# Editing a nanobody against zebrafish Lrrc39

The target is leucine-rich repeat-containing protein 39 (Lrrc39) from Danio rerio.

Target sequence: MTGVTVCCGTVNSIKALWETRIKKTKDDLKKEKEQKDRRAVGRLTGAWEDRIILAKLKEKIVTEEGRVILRIEKEEWKTLPPALVQLSQIQEWQLHRIGLQRIPRFISSFQSLIVLDLSRNSVTEIPKEIGKLTRLRELLLSYNRVSYVPEELGCCENLEKLELAMNRDLDELPTQLSNLKKLSHLDLSMNQFTTIPDCVVNLPSLEWLDMGSNILETLPDNIHRMEKLHTLWLPRNELEYLPDNISRMKSLDTLVLSKNKLRDIPPLMEGMSNLRFVNFRDNPLTYDVTLPDLNEDVEEEENDREMFGREFMNFYIQEARKRGSQNFTSVLNVMLEGVSETA

Starting nanobody, numbered sequentially: EVQVVESGGGLVQPGGSLRLSCAASGFTFSSGSYAMAWYRQAPGNQHERVAIITSKGSTNYPDSVKGRFTISRDNAKNTGYLQMNSLKSEDTAVYYCARRYWGEYGYRPEFDYWGQGTQVTVSS

Modelled complex:
Amino acid sequence: MTGVTVCCGTVNSIKALWETRIKKTKDDLKKEKEQKDRRAVGRLTGAWEDRIILAKLKEKIVTEEGRVILRIEKEEWKTLPPALVQLSQIQEWQLHRIGLQRIPRFISSFQSLIVLDLSRNSVTEIPKEIGKLTRLRELLLSYNRVSYVPEELGCCENLEKLELAMNRDLDELPTQLSNLKKLSHLDLSMNQFTTIPDCVVNLPSLEWLDMGSNILETLPDNIHRMEKLHTLWLPRNELEYLPDNISRMKSLDTLVLSKNKLRDIPPLMEGMSNLRFVNFRDNPLTYDVTLPDLNEDVEEEENDREMFGREFMNFYIQEARKRGSQNFTSVLNVMLEGVSETA
Amino acid sequence: EVQVVESGGGLVQPGGSLRLSCAASGFTFSSGSYAMAWYRQAPGNQHERVAIITSKGSTNYPDSVKGRFTISRDNAKNTGYLQMNSLKSEDTAVYYCARRYWGEYGYRPEFDYWGQGTQVTVSS
């Protein structure tokens, strides 16, 4: 082992070490005393405890733009107390980094809920009672531990936004998800999906889909059924080819395919007139293609060219056509010697 | 150190069967969110994914092997398997196993820990 510094022998080094240990010991003792004090309060009668807890919860309620919001951040609430039901008029839960482990079944009492934001917690399941929240527009559960989505989520008929990014074991969705007629925004990034589920392809109003950082190898042949989809994020998958029907996605404006395994670009994509932003970076494309130098005639910021990406795509398709034709033409000329070719 | 070791390859006649093993060390499949995959590479080609099993046990296969290959995992033995039936000459390749890990705060976008591979040859 090289470069290891060994603290030995000096009074100052030893003093610093002991001061660190003393501070740590004091901090640990303080935490122990705080824990004991909480346990003593927790032994109060249920009626007293409910009033104390309810008072704390009422302090977390804010009103913004006419909405009643329960907002808790960076405070430990592994579970939510049943007393919370007394505040069932709450329209938004914004509960971030509170260590929440479960969505309580009494969530069904919150019939006024429009937004349920539980991002960055430890939630492991979505209870079937979620289906009772028919006014719910947004369900945000990114950075949790959800591994299963109940079919009853399909009963949330007003749901417009669903985020389940970084739920590391999530790999499937219930078929009933296609019942969400208003769902326009779906984030399934950073999970274990091996395909785009049929229920996602069948969402009639979907406009924005992120399935980046999954383990997709192919896209479904019927991908074009997503007629309203304008933004599709698929970076960091294992896509080896794109289905020809991707060219039929007439609403598609933004397509990100960086860091996949694509070897070519389907030629029919040249006709996708609404496609403004496309990204093929870091794919093992068969042909090495360099865009012509535009510095002399066109002023463009580097970010603008990268964002548009369409110029690269079209140039690649044209070059692939030329190189494929040159190989065939070269072989034919050798075989048929003397056949005149137009210059 | 984290390693995977592939074994079980060999020479087999068309229509035959082989079972490949992927022995893992330095980590355990049951201790976290791991997907495991089998890839193959014939000379002059890039790696082709032929099977994947997610941490929850969902599997997927390309059409070229669907119905003939079966991926599985034995968490108690810390070993993955690829059962290959009805083998064709087109299945001749070096076969590799790999894993992908989802950490609590970390993201690992690529499969890693490729071993030396094991040769499968399908020939009369």
């Amino acid at each position: 082992m090289t470069g290891v510094t060994v603290c030995c022998g000096t009074v100052n080094s030893i003093k610093a070490l002991w001061e660190t240990r003393i501070k740590k010991t004091k901090d640990d003792l303080k935490k122990e005393k705080e824990q004991k004090d909480r346990r003593a309060v927790g032994r109060l009668t249920g009626a007293w405890e409910d009033r104390i807890i309810l008072a704390k919860l009422k302090e977390k309620i804010v009103t913004e733009e006419g909405r009643v919001i329960l907002r808790i951040e960076k405070e430990e609430w592994k579970t939510l107390p049943p007393a919370l039901v007394q505040l069932s008029q709450i329209q938004e839960w914004q509960l971030h980094r509170i260590g929440l482990q479960r969505i309580p079944r009494f969530i069904s009492s919150f019939q006024s809920l429009i937004v349920l934001d539980l991002s960055r917690n430890s939630v492991t399941e979505i209870p079937k009672e979620i289906g009772k929240l028919t006014r719910l527009r947004e369900l945000l559960l990114s950075y949790n531990r959800v591994s299963y989505v109940p079919e009853e989520l399909g009963c949330c008929e007003n749901l417009e936004k669903l985020e389940l990014a970084m739920n590391r074991d999530l790999d499937e969705l219930p078929t009933q998800l296609s019942n969400l007629k208003k769902l326009s925004h779906l984030d399934l990034s950073m999970n274990q999906f091996t395909t785009i589920p049929d229920c996602v392809v069948n969402l009639p109003s979907l406009e924005w889909l992120d399935m980046g950082s999954n383990i997709l190898e192919t896209l479904p042949d019927n991908i074009h059924r997503m007629e309203k989809l304008h933004t599709l994020w698929l970076p960091r998958n294992e896509l080896e080819y794109l289905p020809d029907n991707i060219s039929r996605m007439k609403s598609l404006d933004t397509l990100v395919l960086s860091k996949n395994k694509l070897r070519d670009i389907p030629p029919l994509m040249e006709g996708m007139s609404n496609l403004r932003f496309v990204n093929f970076r870091d794919n093992p494309l068969t042909y090495d293609v360099t865009l012509p130098d535009l510095n002399e005639d066109v002023e463009e910021e580097e970010n603008d060219r990268e964002m548009f990406g369409r110029e690269f795509m079209n140039f690649y398709i044209q070059e692939a056509r030329k190189r494929g034709s040159q190989n065939f033409t070269s072989v034919l000329n050798v075989m048929l010697e003397g056949v005149s070719e137009t210059a | 150190e984290v390693q995977v070791v592939e074994s079980g390859g060999g020479l087999v006649q068309p229509g035959g069967s082989l079972r490949l093993s992927c022995a893992a060390s330095g980590f355990t499949f049951s201790s976290g969110s791991y997907a495991m995959a089998w890839y193959r590479q014939a000379p002059g080609n890039q790696h082709e994914r032929v099977a994947i099993i997610t941490s929850k046990g969902s599997t997927n296969y390309p059409d070229s092997v669907k119905g003939r290959f079966t991926i599985s995992r034995d968490n108690a033995k810390n070993t993955g398997y690829l059962q290959m039936n009805s083998l064709k000459s087109e299945d001749t390749a070096v076969y590799y196993c790999a894993r992908r890990y989802w950490g609590e705060y970390g993201y690992r976008p690529e499969f890693d820990y490729w071993g030396q591979g094991t040769q499968v040859t399908v020939s009369s």

Every structure here, and every gain, loss or tie in binding, is computed rather than measured.

## Trial 1: N60L+G106V+Y107T

In the binder's CDR2, N60 rests against target T194. In CDR3, G106 grazes target M166, while Y107 hydrogen-bonds to target S213 and leans on R236. One would expect this variant to bind far more weakly than the starting design, which remains the current lead. No reliable pose emerges, so we have no new contacts to inspect and cannot apportion the blame.

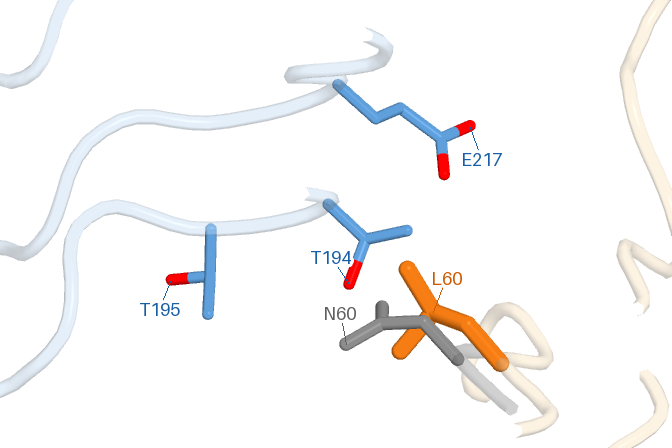
N60L beside target T194, T195 and E217, with the old side chain gray, the new one orange and target residues blue. The close-ups each come from a single predicted structure, whose polar contacts are dashed; the description keeps to bonds found in a majority of the models.

## Trial 2: P62K+R99A+F111Y

Framework P62 only brushes target E217. In CDR3, R99 has no lasting target contact, and F111 lies against target I215 and E238. Introduce these edits and you get a predicted improvement in binding, so all three carry forward.

K62 forms a salt bridge with target E240, plausibly a gain from placing positive charge beside an acidic patch, though the edit is not isolated. Y111 loses the old packing, and the binder also gives up a hydrogen bond to target R168 and salt bridges to E217 and R145.

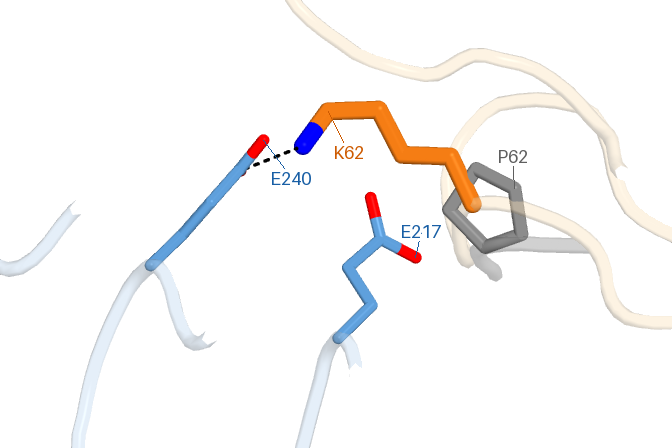
P62K with target E217 and E240.

## Trial 3: S58N+G103S+Y107W

CDR2's S58 hydrogen-bonds to target D171. In CDR3, G103 skims target M166 and R168, and Y107 now lacks a steady partner. Following these edits, the target is predicted to be bound about as well as by the current lead, which stays. N58 keeps the hydrogen bond and adds packing on D171, while W107 grazes target R236. Binder K56 stops packing against target D169, perhaps offsetting these additions.

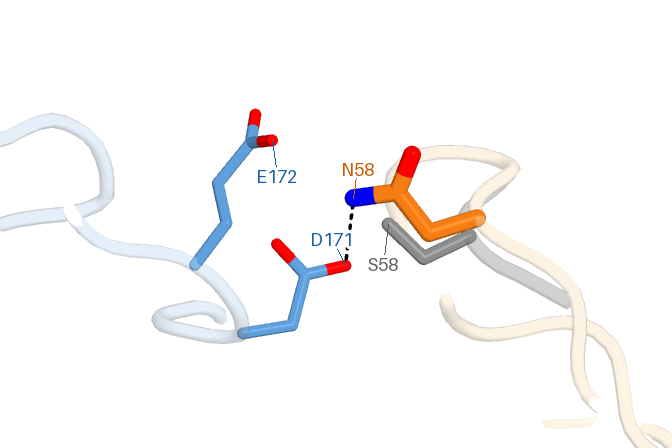
S58N with target D171 and E172.

## Trial 4: A37V+G103S+Y107W

Neither CDR1's A37 nor Y107 holds the target, and G103 touches it only lightly. One would expect this variant to bind about as tightly as the current lead, and it is not kept. Contacts shift elsewhere, but V37 and W107 find no steady partner and S103 stays marginal, which probably explains the tie.

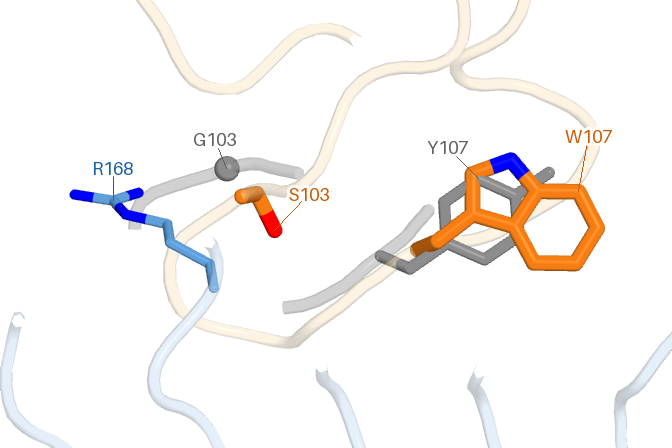
G103S+Y107W with target R168.

## Trial 5: A98V+Y107W

A98, at the base of CDR3, has no persistent target contact, and neither does Y107. Make both edits and the result is a slight computed improvement, giving a new current lead.

V98 stays out of contact, whereas W107 brushes target N214, I215, R236 and E238. The broad indole may help cover this patch, but both earlier W107 variants tied, so its contribution is uncertain.

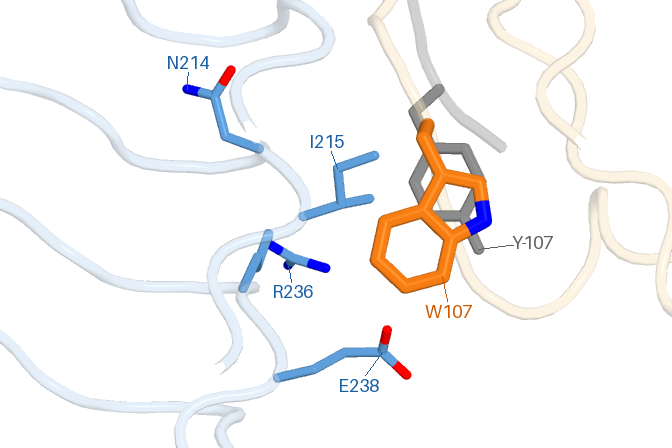
Y107W with target N214, I215, R236 and E238.

## Trial 6: V98A+A99K+Y111F

None of these three CDR3 residues steadily touches the target. After the edits, the target is predicted to be bound worse than by the current lead, so they are dropped.

Their replacements make no steady contact either, leaving the decline unexplained by the interface. A long cationic side chain at 99 might disturb the loop's base, which would fit the gain that accompanied R99A.

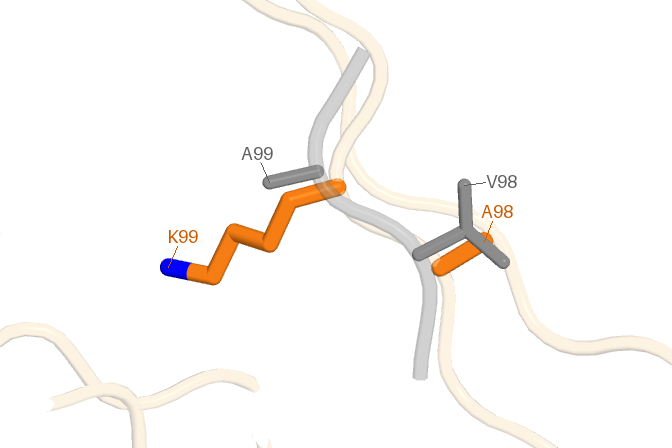
V98A+A99K, with no target residue near enough to draw.

## Trial 7: V98A+P109D

In the current lead, CDR3's P109, like V98, has no firm target contact. We would expect this pair to leave binding about as tight, and the current lead stands. Neither new residue engages the target, although framework Y39 and Q46 pick up packing against target E238 and R263. V98A now looks a less likely cause of the preceding decline.

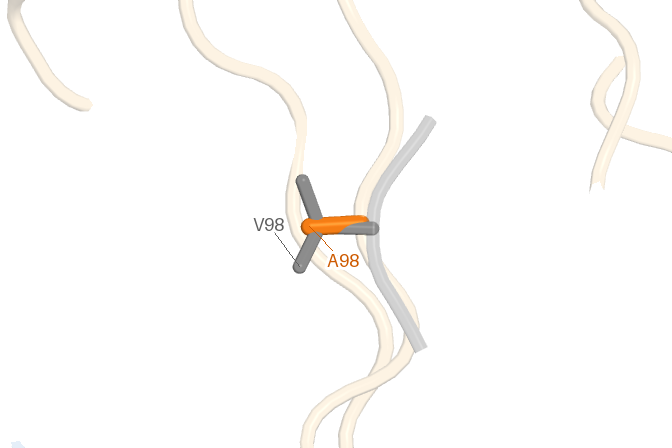
V98A, with no target residue within drawing range.

## Trial 8: V98A+G103S+E110D

CDR3's V98 and E110 lack steady partners, while G103 grazes target M166 and R168. Introduce the three edits and you get no real shift in predicted binding, so none is retained. The new residues behave like the old, and packing gained by binder Y39 and Q46 may balance contacts lost with target E217 and D171.

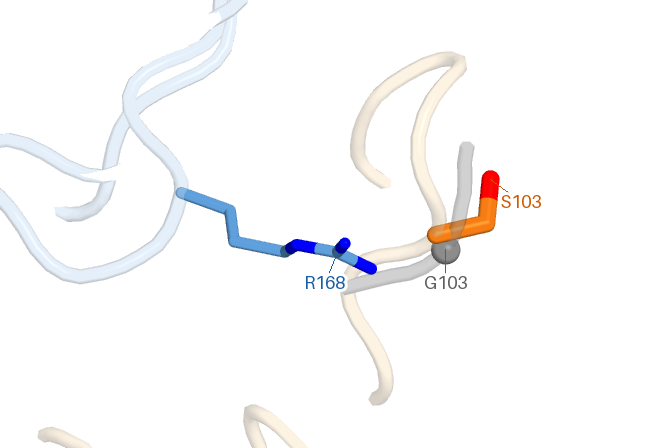
G103S with target R168.

## Trial 9: V98A+G103S

The noncontacting V98 and peripheral G103 change again, this time leaving E110 alone. Following this pair, the modelled binding matches that of the current lead, which stays. A98 and S103 add no contacts of their own. Elsewhere, small trades apparently cancel: for example, binder Y105 reaches target A16 while W102 loses packing against target N191.

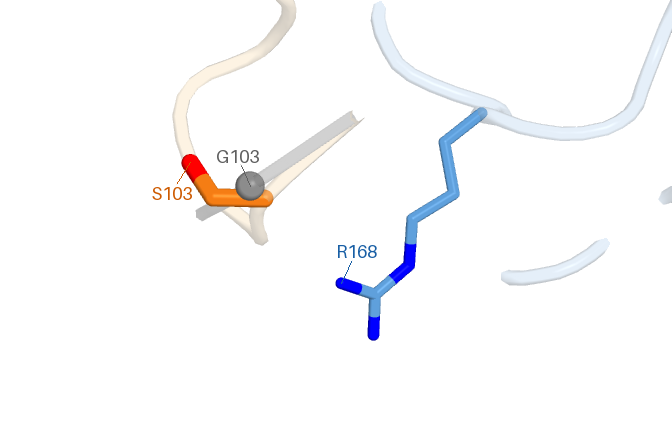
G103S near target R168, with the old binder superposed on the new pose.

## Trial 10: G103S

Now only G103 changes, at its glancing contact with target M166 and R168. One would expect the variant to bind about as tightly as the current lead, and it is set aside.

S103 packs against target T25 and makes a backbone hydrogen bond to R168, and the binder's N-terminus reaches target E19. These contacts do not appear in the other S103 variants, suggesting that they are incidental to this pose.

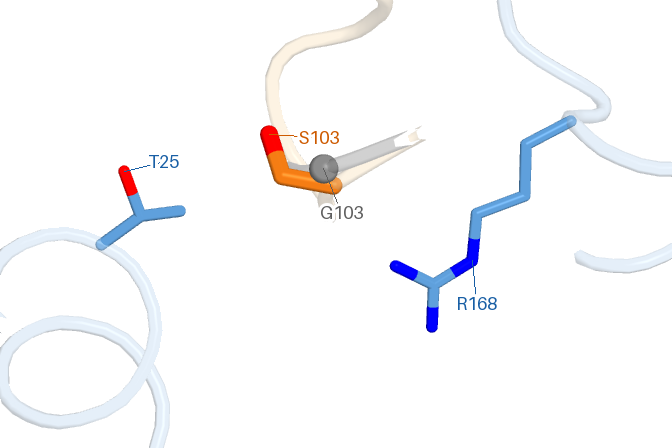
G103S with target T25 and R168, the old binder overlaid on the new pose.

## Trial 11: K56R+S58N+V98A+R100K+G103S

CDR2's K56 hydrogen-bonds to the backbone of target S147, packs against D169 and forms a salt bridge with D171, also the partner of binder S58. In CDR3, R100 pairs with target E238, V98 has no steady contact and G103 is marginal. Put in all five and you get better predicted binding, making this the current lead.

R56 preserves lysine's contacts and adds a salt bridge to target E172, and N58 adds packing on target D171. K100 keeps its salt bridge, A98 and S103 add nothing evident, and W107 settles against target N214. A closer fit to the acidic loops is plausible, but no single edit can claim the gain.

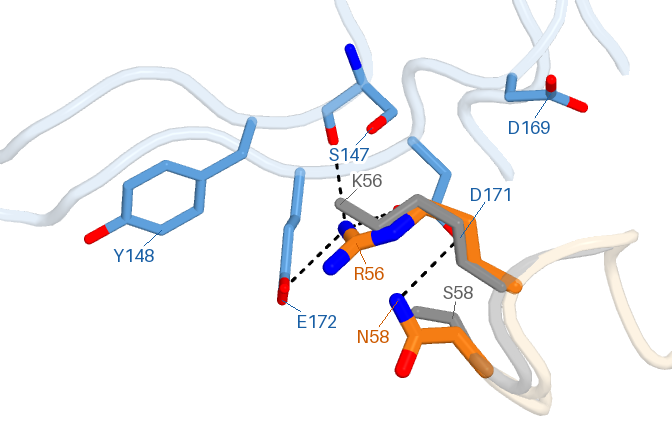
K56R+S58N with target S147, Y148, D169, D171 and E172.

## Trial 12: R56K+K62R+Y111F

R56 bridges target D171 and E172, K62 bridges target E217 and E240, and Y111 has no stable partner. With these swaps, the target is expected to be bound about as well as by the current lead, which is retained.

K56 and R62 keep all those salt bridges, so charge seems to matter more than which residue supplies it. That also argues against crediting the previous gain to R56 alone.

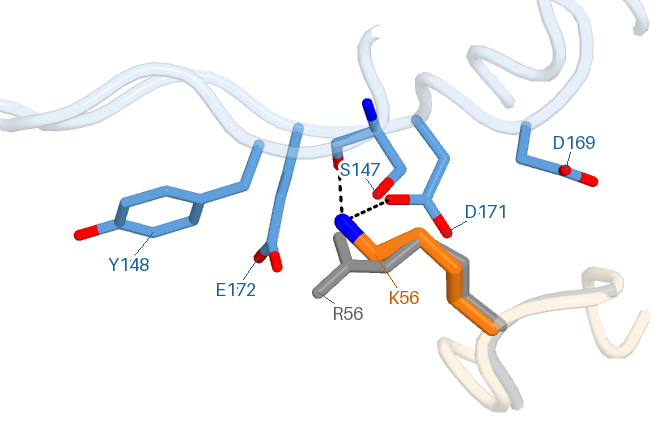
R56K with target S147, Y148, D169, D171 and E172.

## Trial 13: Y105T+Y111L

CDR3's Y105 skims target M166 and M190, while Y111 remains unengaged. One would expect this variant to bind about as tightly as the current lead, and it is not adopted. T105 makes the same light contacts and L111 no steady ones, suggesting that neither ring bears much load.

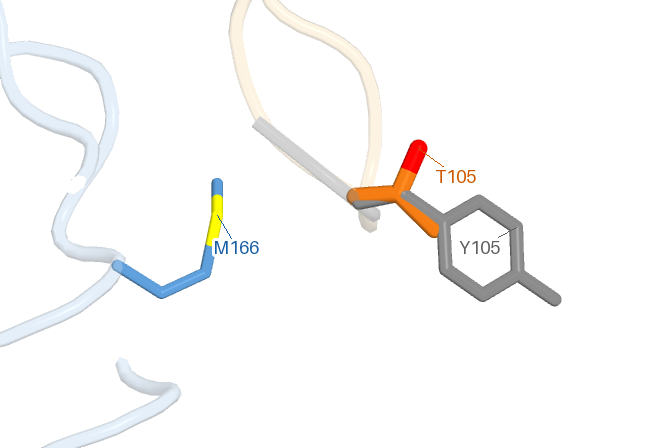
Y105T with target M166.

## Trial 14: Y111L

Y111, still without a lasting partner, now changes alone. Introduce leucine and predicted binding hardly moves, leaving the current lead in place. Binder W102 gains a backbone hydrogen bond to target R168, but L111 itself stays unengaged, which probably explains the tolerance.

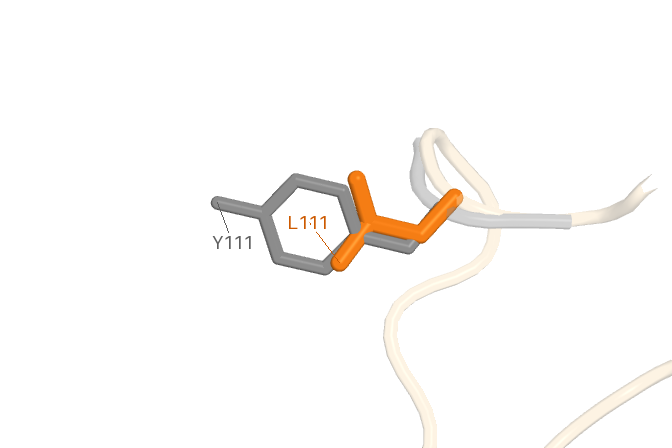
Y111L, with no target residue close enough to show.

## What this target wants from a binder

The best design comes from trial 11 and is predicted to bind far better than the start. It carries K56R+S58N+P62K+R99A+R100K+G103S+Y107W+F111Y.

Final sequence: EVQVVESGGGLVQPGGSLRLSCAASGFTFSSGSYAMAWYRQAPGNQHERVAIITSRGNTNYKDSVKGRFTISRDNAKNTGYLQMNSLKSEDTAVYYCAAKYWSEYGWRPEYDYWGQGTQVTVSS

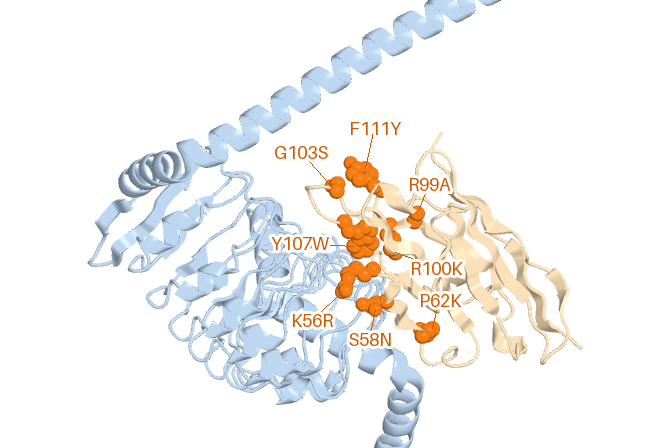
The final complex, target pale blue and binder pale orange, with side chains that differ from the start as orange spheres.

The predictions favor positive charge facing the target's acidic loops: binder position 56 against D171 and E172, 62 against E217 and E240, and 100 against E238. Either lysine or arginine forms these bridges. Binder S33, T54, S55 and N58 supply hydrogen bonds around target D169, D171 and Q192, while framework Y39 and R49 hold target E238 and Q46 meets target R263.

The nonpolar contact centers on target I215, covered by binder I52, W102 and W107, though the first two are never varied. Binder positions 103, 105 and 109 to 111 appear tolerant of the substitutions tried.

The predictions disfavor N60L+G106V+Y107T together and, more tentatively, a long basic residue at binder position 99, where the charge finds no steady partner on the target.